Student: The target is an OB domain-containing protein from Candidatus Naiadarchaeales: MTEMQRPRRAPAMERFISEIRKEDIRVKIFGTISGTENGLAVLEDGTGKIIVDTKEPLEKGEKVIIFGRPIENKGKLELQAEIVKEAPALNEKLYKKAHLLLNKGGL

The starting minibinder is: SRLEAVAILALSFLELATVYFKPTKRIKKAIKKAIKKIKKSKNPKDILNIAIKALEKFKKDVKKDKKYKYYDDFDDFEIDDKIDTLKQLLQ

Computed backbone of the complex, before any changes:
Amino acid sequence: MTEMQRPRRAPAMERFISEIRKEDIRVKIFGTISGTENGLAVLEDGTGKIIVDTKEPLEKGEKVIIFGRPIENKGKLELQAEIVKEAPALNEKLYKKAHLLLNKGGL
Amino acid sequence: SRLEAVAILALSFLELATVYFKPTKRIKKAIKKAIKKIKKSKNPKDILNIAIKALEKFKKDVKKDKKYKYYDDFDDFEIDDKIDTLKQLLQ
């Protein structure tokens, strides 16, 4: 027995923070860490802000891709992070324009 | 304009490929070369063809690189969906 196949995660829905739904099973969010709130990192992408529950040390100004599960807490959505990818080279303006074109139908 | 919209999508998909996969410098240079060609083009069809060709080559090059064999980035990036999107815009 020399090889084992790892279980695969559910596909992540690419979302702006403003588009996250509590029914989403797993999302991927591109953004920047804007600070902390009650000791938890805050992610923003220009459409909104969301608290990220993660064990990873995240610093203000870091550009990241976060894969996680939306969780509702007293009517407010938070993101339970599963994977954090560093994305220092991310061009957020270009990404936002592309995402809008694809989802707005402006093509 | 259609030229601007097509350029935005093509450039974004190419740049995101280098962000998701963190490819070798050689593979990354091929993507950067395609980006330069797209920025100079004034023809939406040319932009789409350049991007499709570059993403298809990128997919092959990354798959050939043994250190990406166990990497989940193909599933996360959805490269085939992006190539198909560009192909649909060509028609």

Where do they meet?

Tutor: The binder's first helix lies against the target's helical L94, A98, L101 and L102 and reaches strand residues I65 and F67. Acidic binder residues pair with target R9, K28 and K85. All structures and binding effects here are computed, not measured.

Student: E15, in that first helix, grazes target A89, N91 and L94. Should we expect E15Q to improve the binder?

Tutor: Yes, improvement is expected. Q15 rests against target L90, N91 and L94 and hydrogen-bonds to N91's backbone. A neutral amide probably suits this partly oily spot better than a charge. This becomes the template, our base for further swaps.

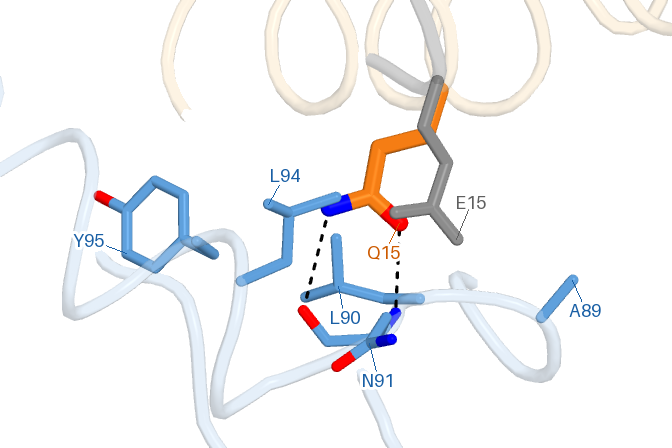
E15Q near target L90, N91 and L94, with the old side chain gray, the new orange and the target blue. Only one of the repeated predictions is pictured each time, with dashes for its possible hydrogen bonds; the text follows the consensus of the predictions, so the two can differ.

Student: S12 touches target L94, loop residue F74 has no lasting partner, and T85 skims target L102. Do S12N, F74M and T85I do anything to binding?

Tutor: Yes, they are predicted to strengthen it, and all carry forward. N12 adds target A98, I85 settles against target L102, and M74 remains unengaged. Fuller coverage of the hydrophobic helix may help, though no swap is isolated.

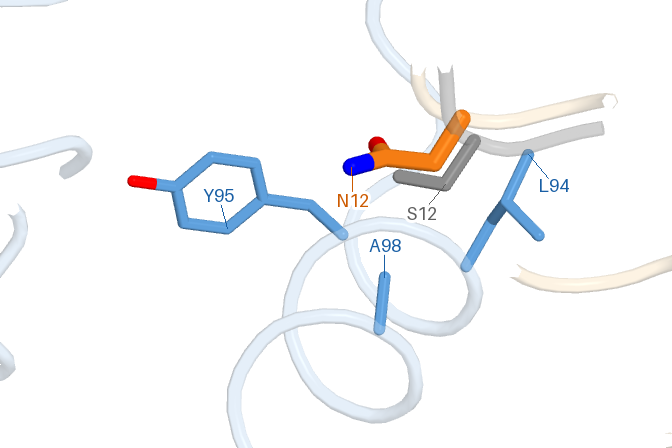
S12N beside target L94, Y95 and A98.

Student: L9 nestles among target A98, L101, L102 and L107, D72 pairs with target R9, and Q88 is free. Do L9I, D72S and Q88K push affinity up or down?

Tutor: Down, in the prediction. I9 misses target A98, S72 loses the salt bridge, and K88 finds nothing. Either loss could matter.

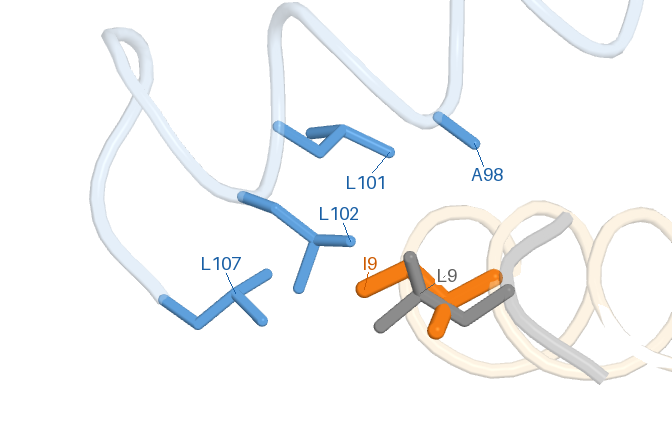
L9I among target A98, L101, L102 and L107.

Student: N43, D46 and F77 make no sustained target contact. What is the expected effect of N43D, D46E and F77A?

Tutor: They are expected to enhance binding, giving a new template. D43 and E46 stay clear, while A77 brushes target R9, A10 and P11. M74 now meets target F67 and I83, and V19 meets target I65, although D75 and D76 lose salt bridges. Removing the bulky ring may let the surfaces settle together.

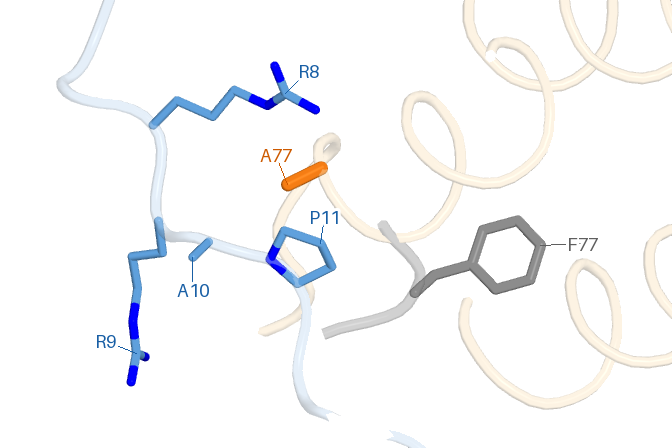
F77A near target R8, R9, A10 and P11, with the old binder overlaid on the new pose.

Student: V19 contacts target I65 and A87, A77 skims the target's R9–P11 loop, and L89 grazes target L107. Are V19A, A77P and L89Y bad news?

Tutor: Yes, predicted binding suffers badly. Y89 leans on target L107, but A19 makes only glancing contacts and P77 lets go. Binder E78 also loses target P11, A12 and F67. Alanine may underfill its site, and proline may distort the last helix.

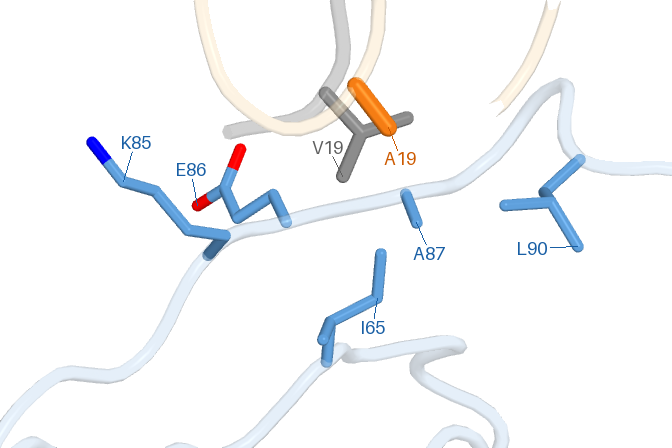
V19A near target I65, A87 and L90.

Student: N12 touches target L94 and A98, F13 target L102, and D81 target P11. After N12D, F13R and D81L, does the binder hold more or less avidly?

Tutor: Far less avidly, the prediction suggests, with no reliable arrangement to inspect. Placing charges against the hydrophobic helix is a plausible cause, though D81L may contribute.

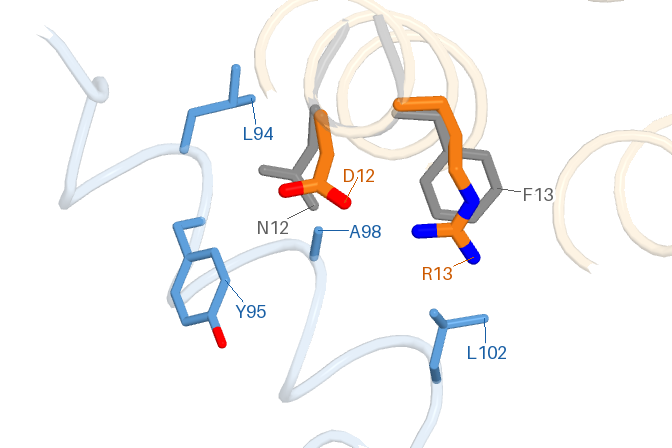
N12D and F13R near target L94, A98 and L102, overlaid on the template's pose.

Student: L9 sits in the target's cluster of A98, L101, L102 and L107. Should we expect L9K alone to help?

Tutor: No, expect a steep decline. The modelled binder finds no convincing placement. Burying a charge among leucines is probably too costly.

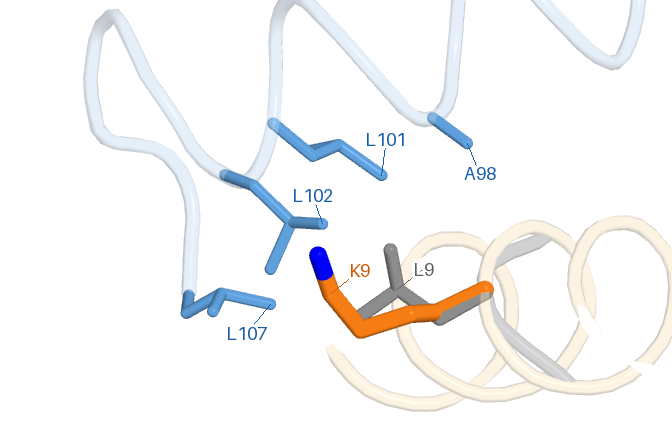
L9K among target A98, L101, L102 and L107, overlaid on the template's pose.

Student: D80, in the last helix, only brushes target R8. Does D80S do anything?

Tutor: Yes, it greatly weakens predicted binding, leaving the complex uncertain. So faint a contact doesn't explain that. The aspartate might support the fold or attract the basic target loop.

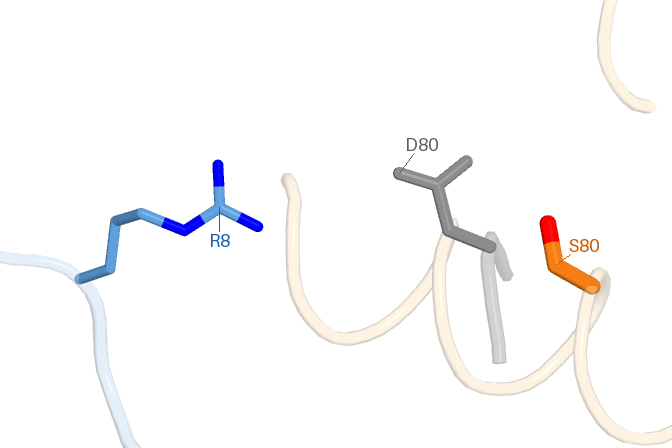
D80S near target R8.

Student: Q15 engages target L90 and N91, M74 covers target F67, I83 and K85, and A77 skims the target loop. Do Q15E, M74G and A77F move affinity up or down?

Tutor: Down, as modelled. E15 keeps the hydrogen bond but loses the packing, G74 and F77 have no partners, and the binder shifts, breaking E78's salt bridge to target K28. Reversing earlier swaps and stripping away methionine's hydrophobic contacts could each contribute.

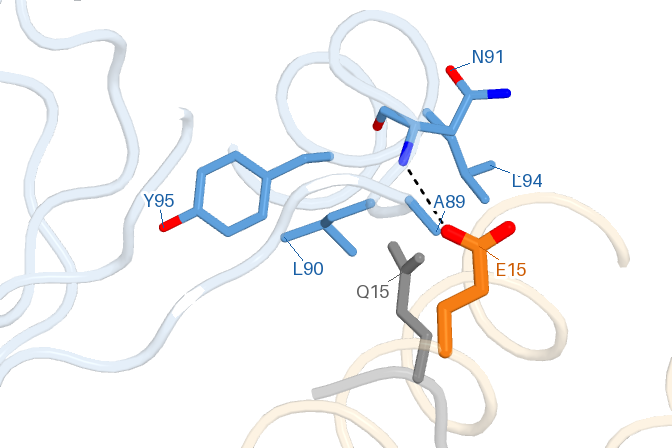
Q15E near target L90, N91 and L94.

Student: L9 fills the leucine cluster, Y20 lies against target I65 and F67, and D73 pairs with target K85. What should L9I, Y20S and D73G do?

Tutor: They are expected to diminish binding. I9 again misses target A98, and G73 loses the salt bridge. S20 retains a backbone hydrogen bond to target K85 but leaves I65 and F67, which probably need a larger side chain.

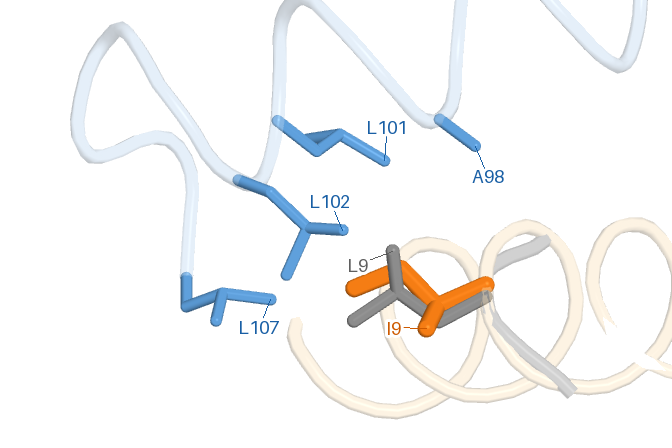
L9I beside target A98, L101, L102 and L107.

Student: Y71, in the fourth helix, has no regular target partner. Is Y71Q bad news?

Tutor: No, the prediction is neutral, so the template stays. Q71 just grazes target I83, suggesting a peripheral position.

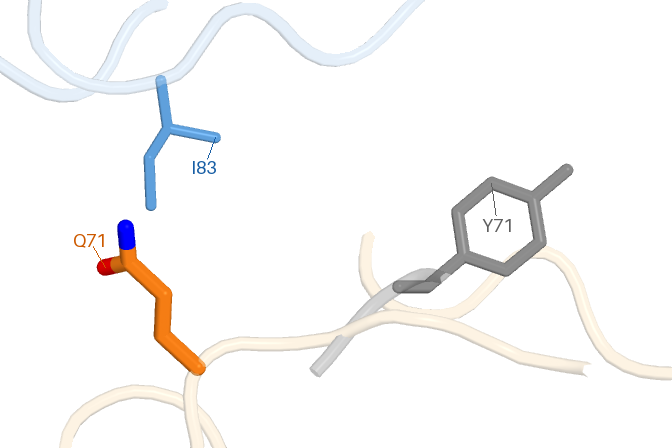
Y71Q near target I83, with the old binder overlaid on the new pose.

Student: E78 bridges to target R26 and K28, hydrogen-bonds to target A12's backbone, and touches target P11 and F67. A77 skims that P11, and D81 rests on it. With A77S, E78F and D81I, is binding more or less avid?

Tutor: Less avid, by prediction. The binder shifts, S77 brushes target P11, F78 only grazes target K28, and I81 detaches. A ring cannot replace glutamate's polar network, which likely matters.

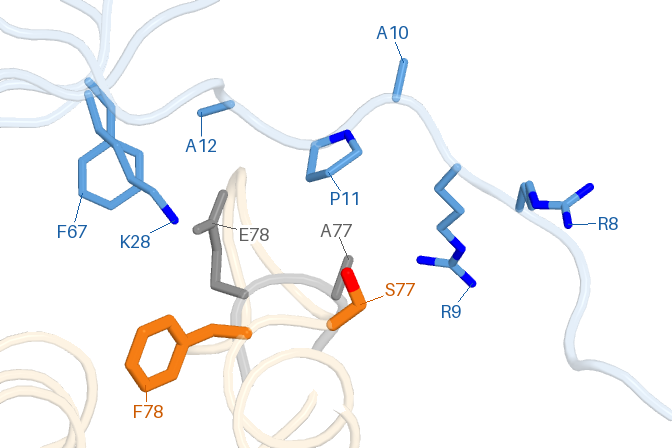
E78F and A77S near target P11, A12, K28 and F67.

Student: Y71 is unengaged, A77 borders the target loop, and E78 holds that network. Should Y71F, A77I and E78K improve things?

Tutor: No, expect a decline. F71 and I77 make no lasting contact, and K78 retains only target P11. Lysine forfeits the salt bridges and may repel target R26 and K28.

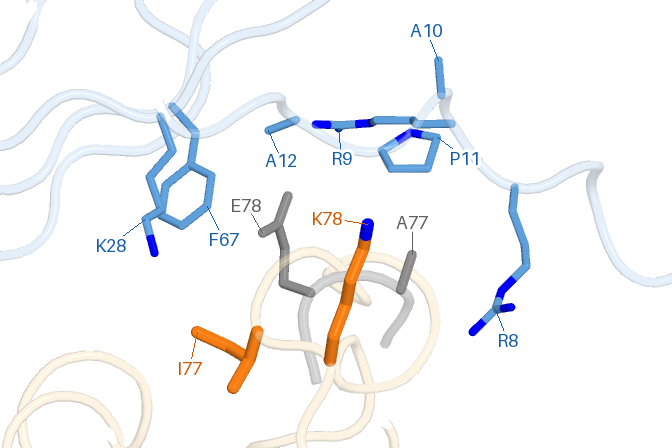
E78K and A77I near target P11, A12 and K28.

Student: L11 touches target L94, N12 target L94 and A98, and D81 target P11. Do L11M, N12T and D81Q affect binding?

Tutor: Yes, they sharply weaken it in the prediction. Yet all keep their partners, and T12 adds target Y95 and a hydrogen bond to target L94's backbone. Q15 loses packing against target N91, but the contacts don't account for so large a drop.

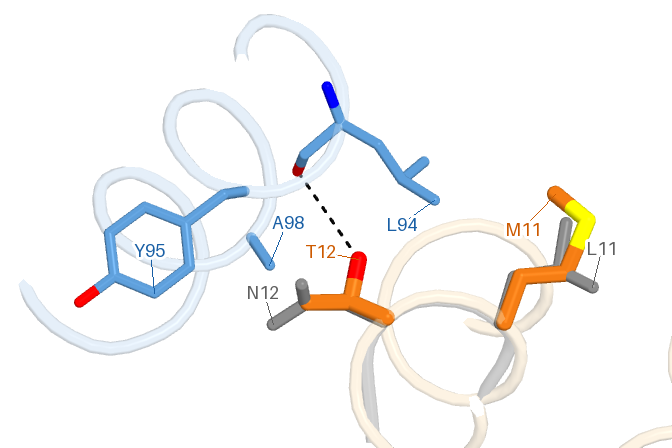
N12T and L11M beside target L94, Y95 and A98.

Student: L9 spans target A98, L101, L102 and L107. Does L9M send affinity up or down?

Tutor: Far down, as computed. M9 keeps target L102 and L107 but loses A98 and L101, while V19 leaves target I65. Being hydrophobic is apparently insufficient, and leucine's branched shape seems to matter.

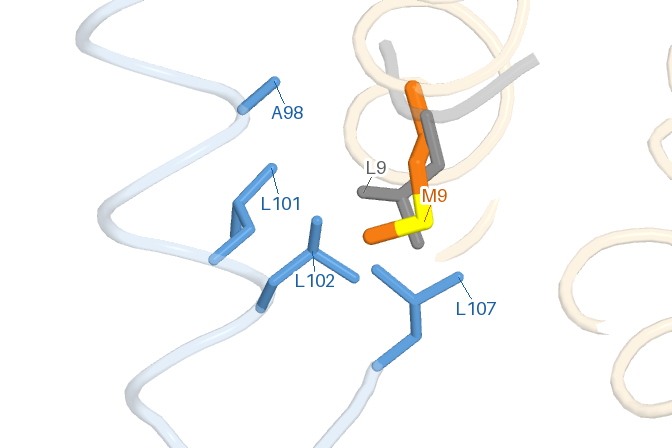
L9M among target A98, L101, L102 and L107.

Student: With L9 in its cluster, A77 by the target loop and E78 paired with target R26 and K28, what do you expect from L9I, A77M and E78R?

Tutor: Diminished binding is expected. I9 misses target A98, M77 brushes target K28, and R78 keeps only target P11. M74 also loses target F67 and I83. Poorer fit and reversed charge probably both contribute.

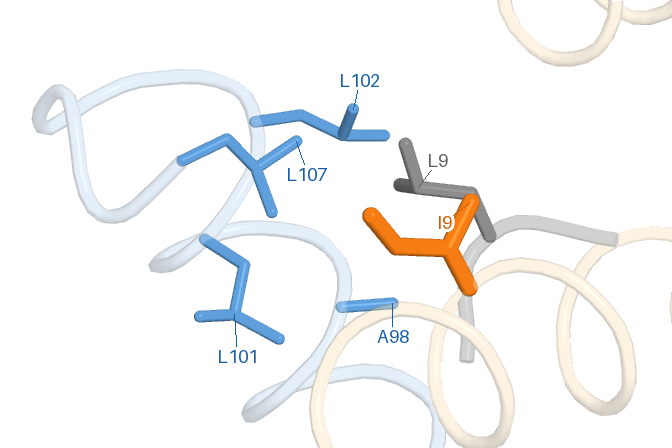
L9I against target A98, L101, L102 and L107.

Student: Which design is best overall?

Tutor: The template carrying S12N, E15Q, N43D, D46E, F74M, F77A and T85I, predicted to bind far better than the start, with a confidently modelled interface: SRLEAVAILALNFLQLATVYFKPTKRIKKAIKKAIKKIKKSKDPKEILNIAIKALEKFKKDVKKDKKYKYYDDMDDAEIDDKIDILKQLLQ

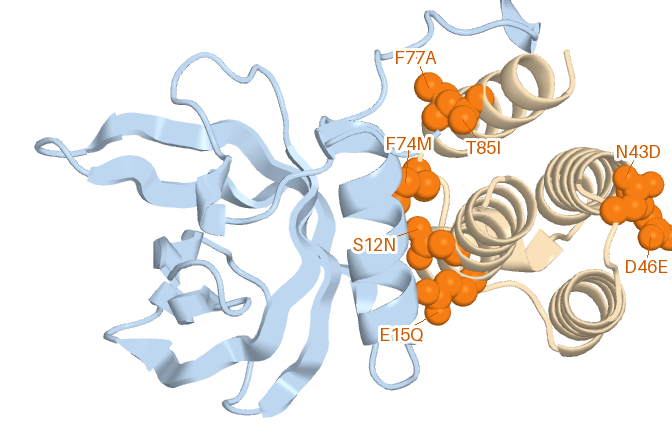
The final complex, with the target pale blue, the binder pale orange and changed side chains as orange spheres.

Student: So what does this target want?

Tutor: The predictions favor hydrophobic coverage of its helix by binder I8, L11, F13, I85 and especially L9, with neutral amides at 12 and 15. Its strands appear to suit substantial hydrophobic side chains from V19, Y20 and M74, while its basic residues favor acidic D73 and E78. They also favor keeping D80 and a small alanine at 77.

They argue against replacing L9, charging the hydrophobic face, shrinking 19, 20 or 74, and making 78 aromatic or positive. The evidence is clearest for L9, Q15 and D80, each tested alone, while the other preferences rest on grouped swaps or modelled contacts.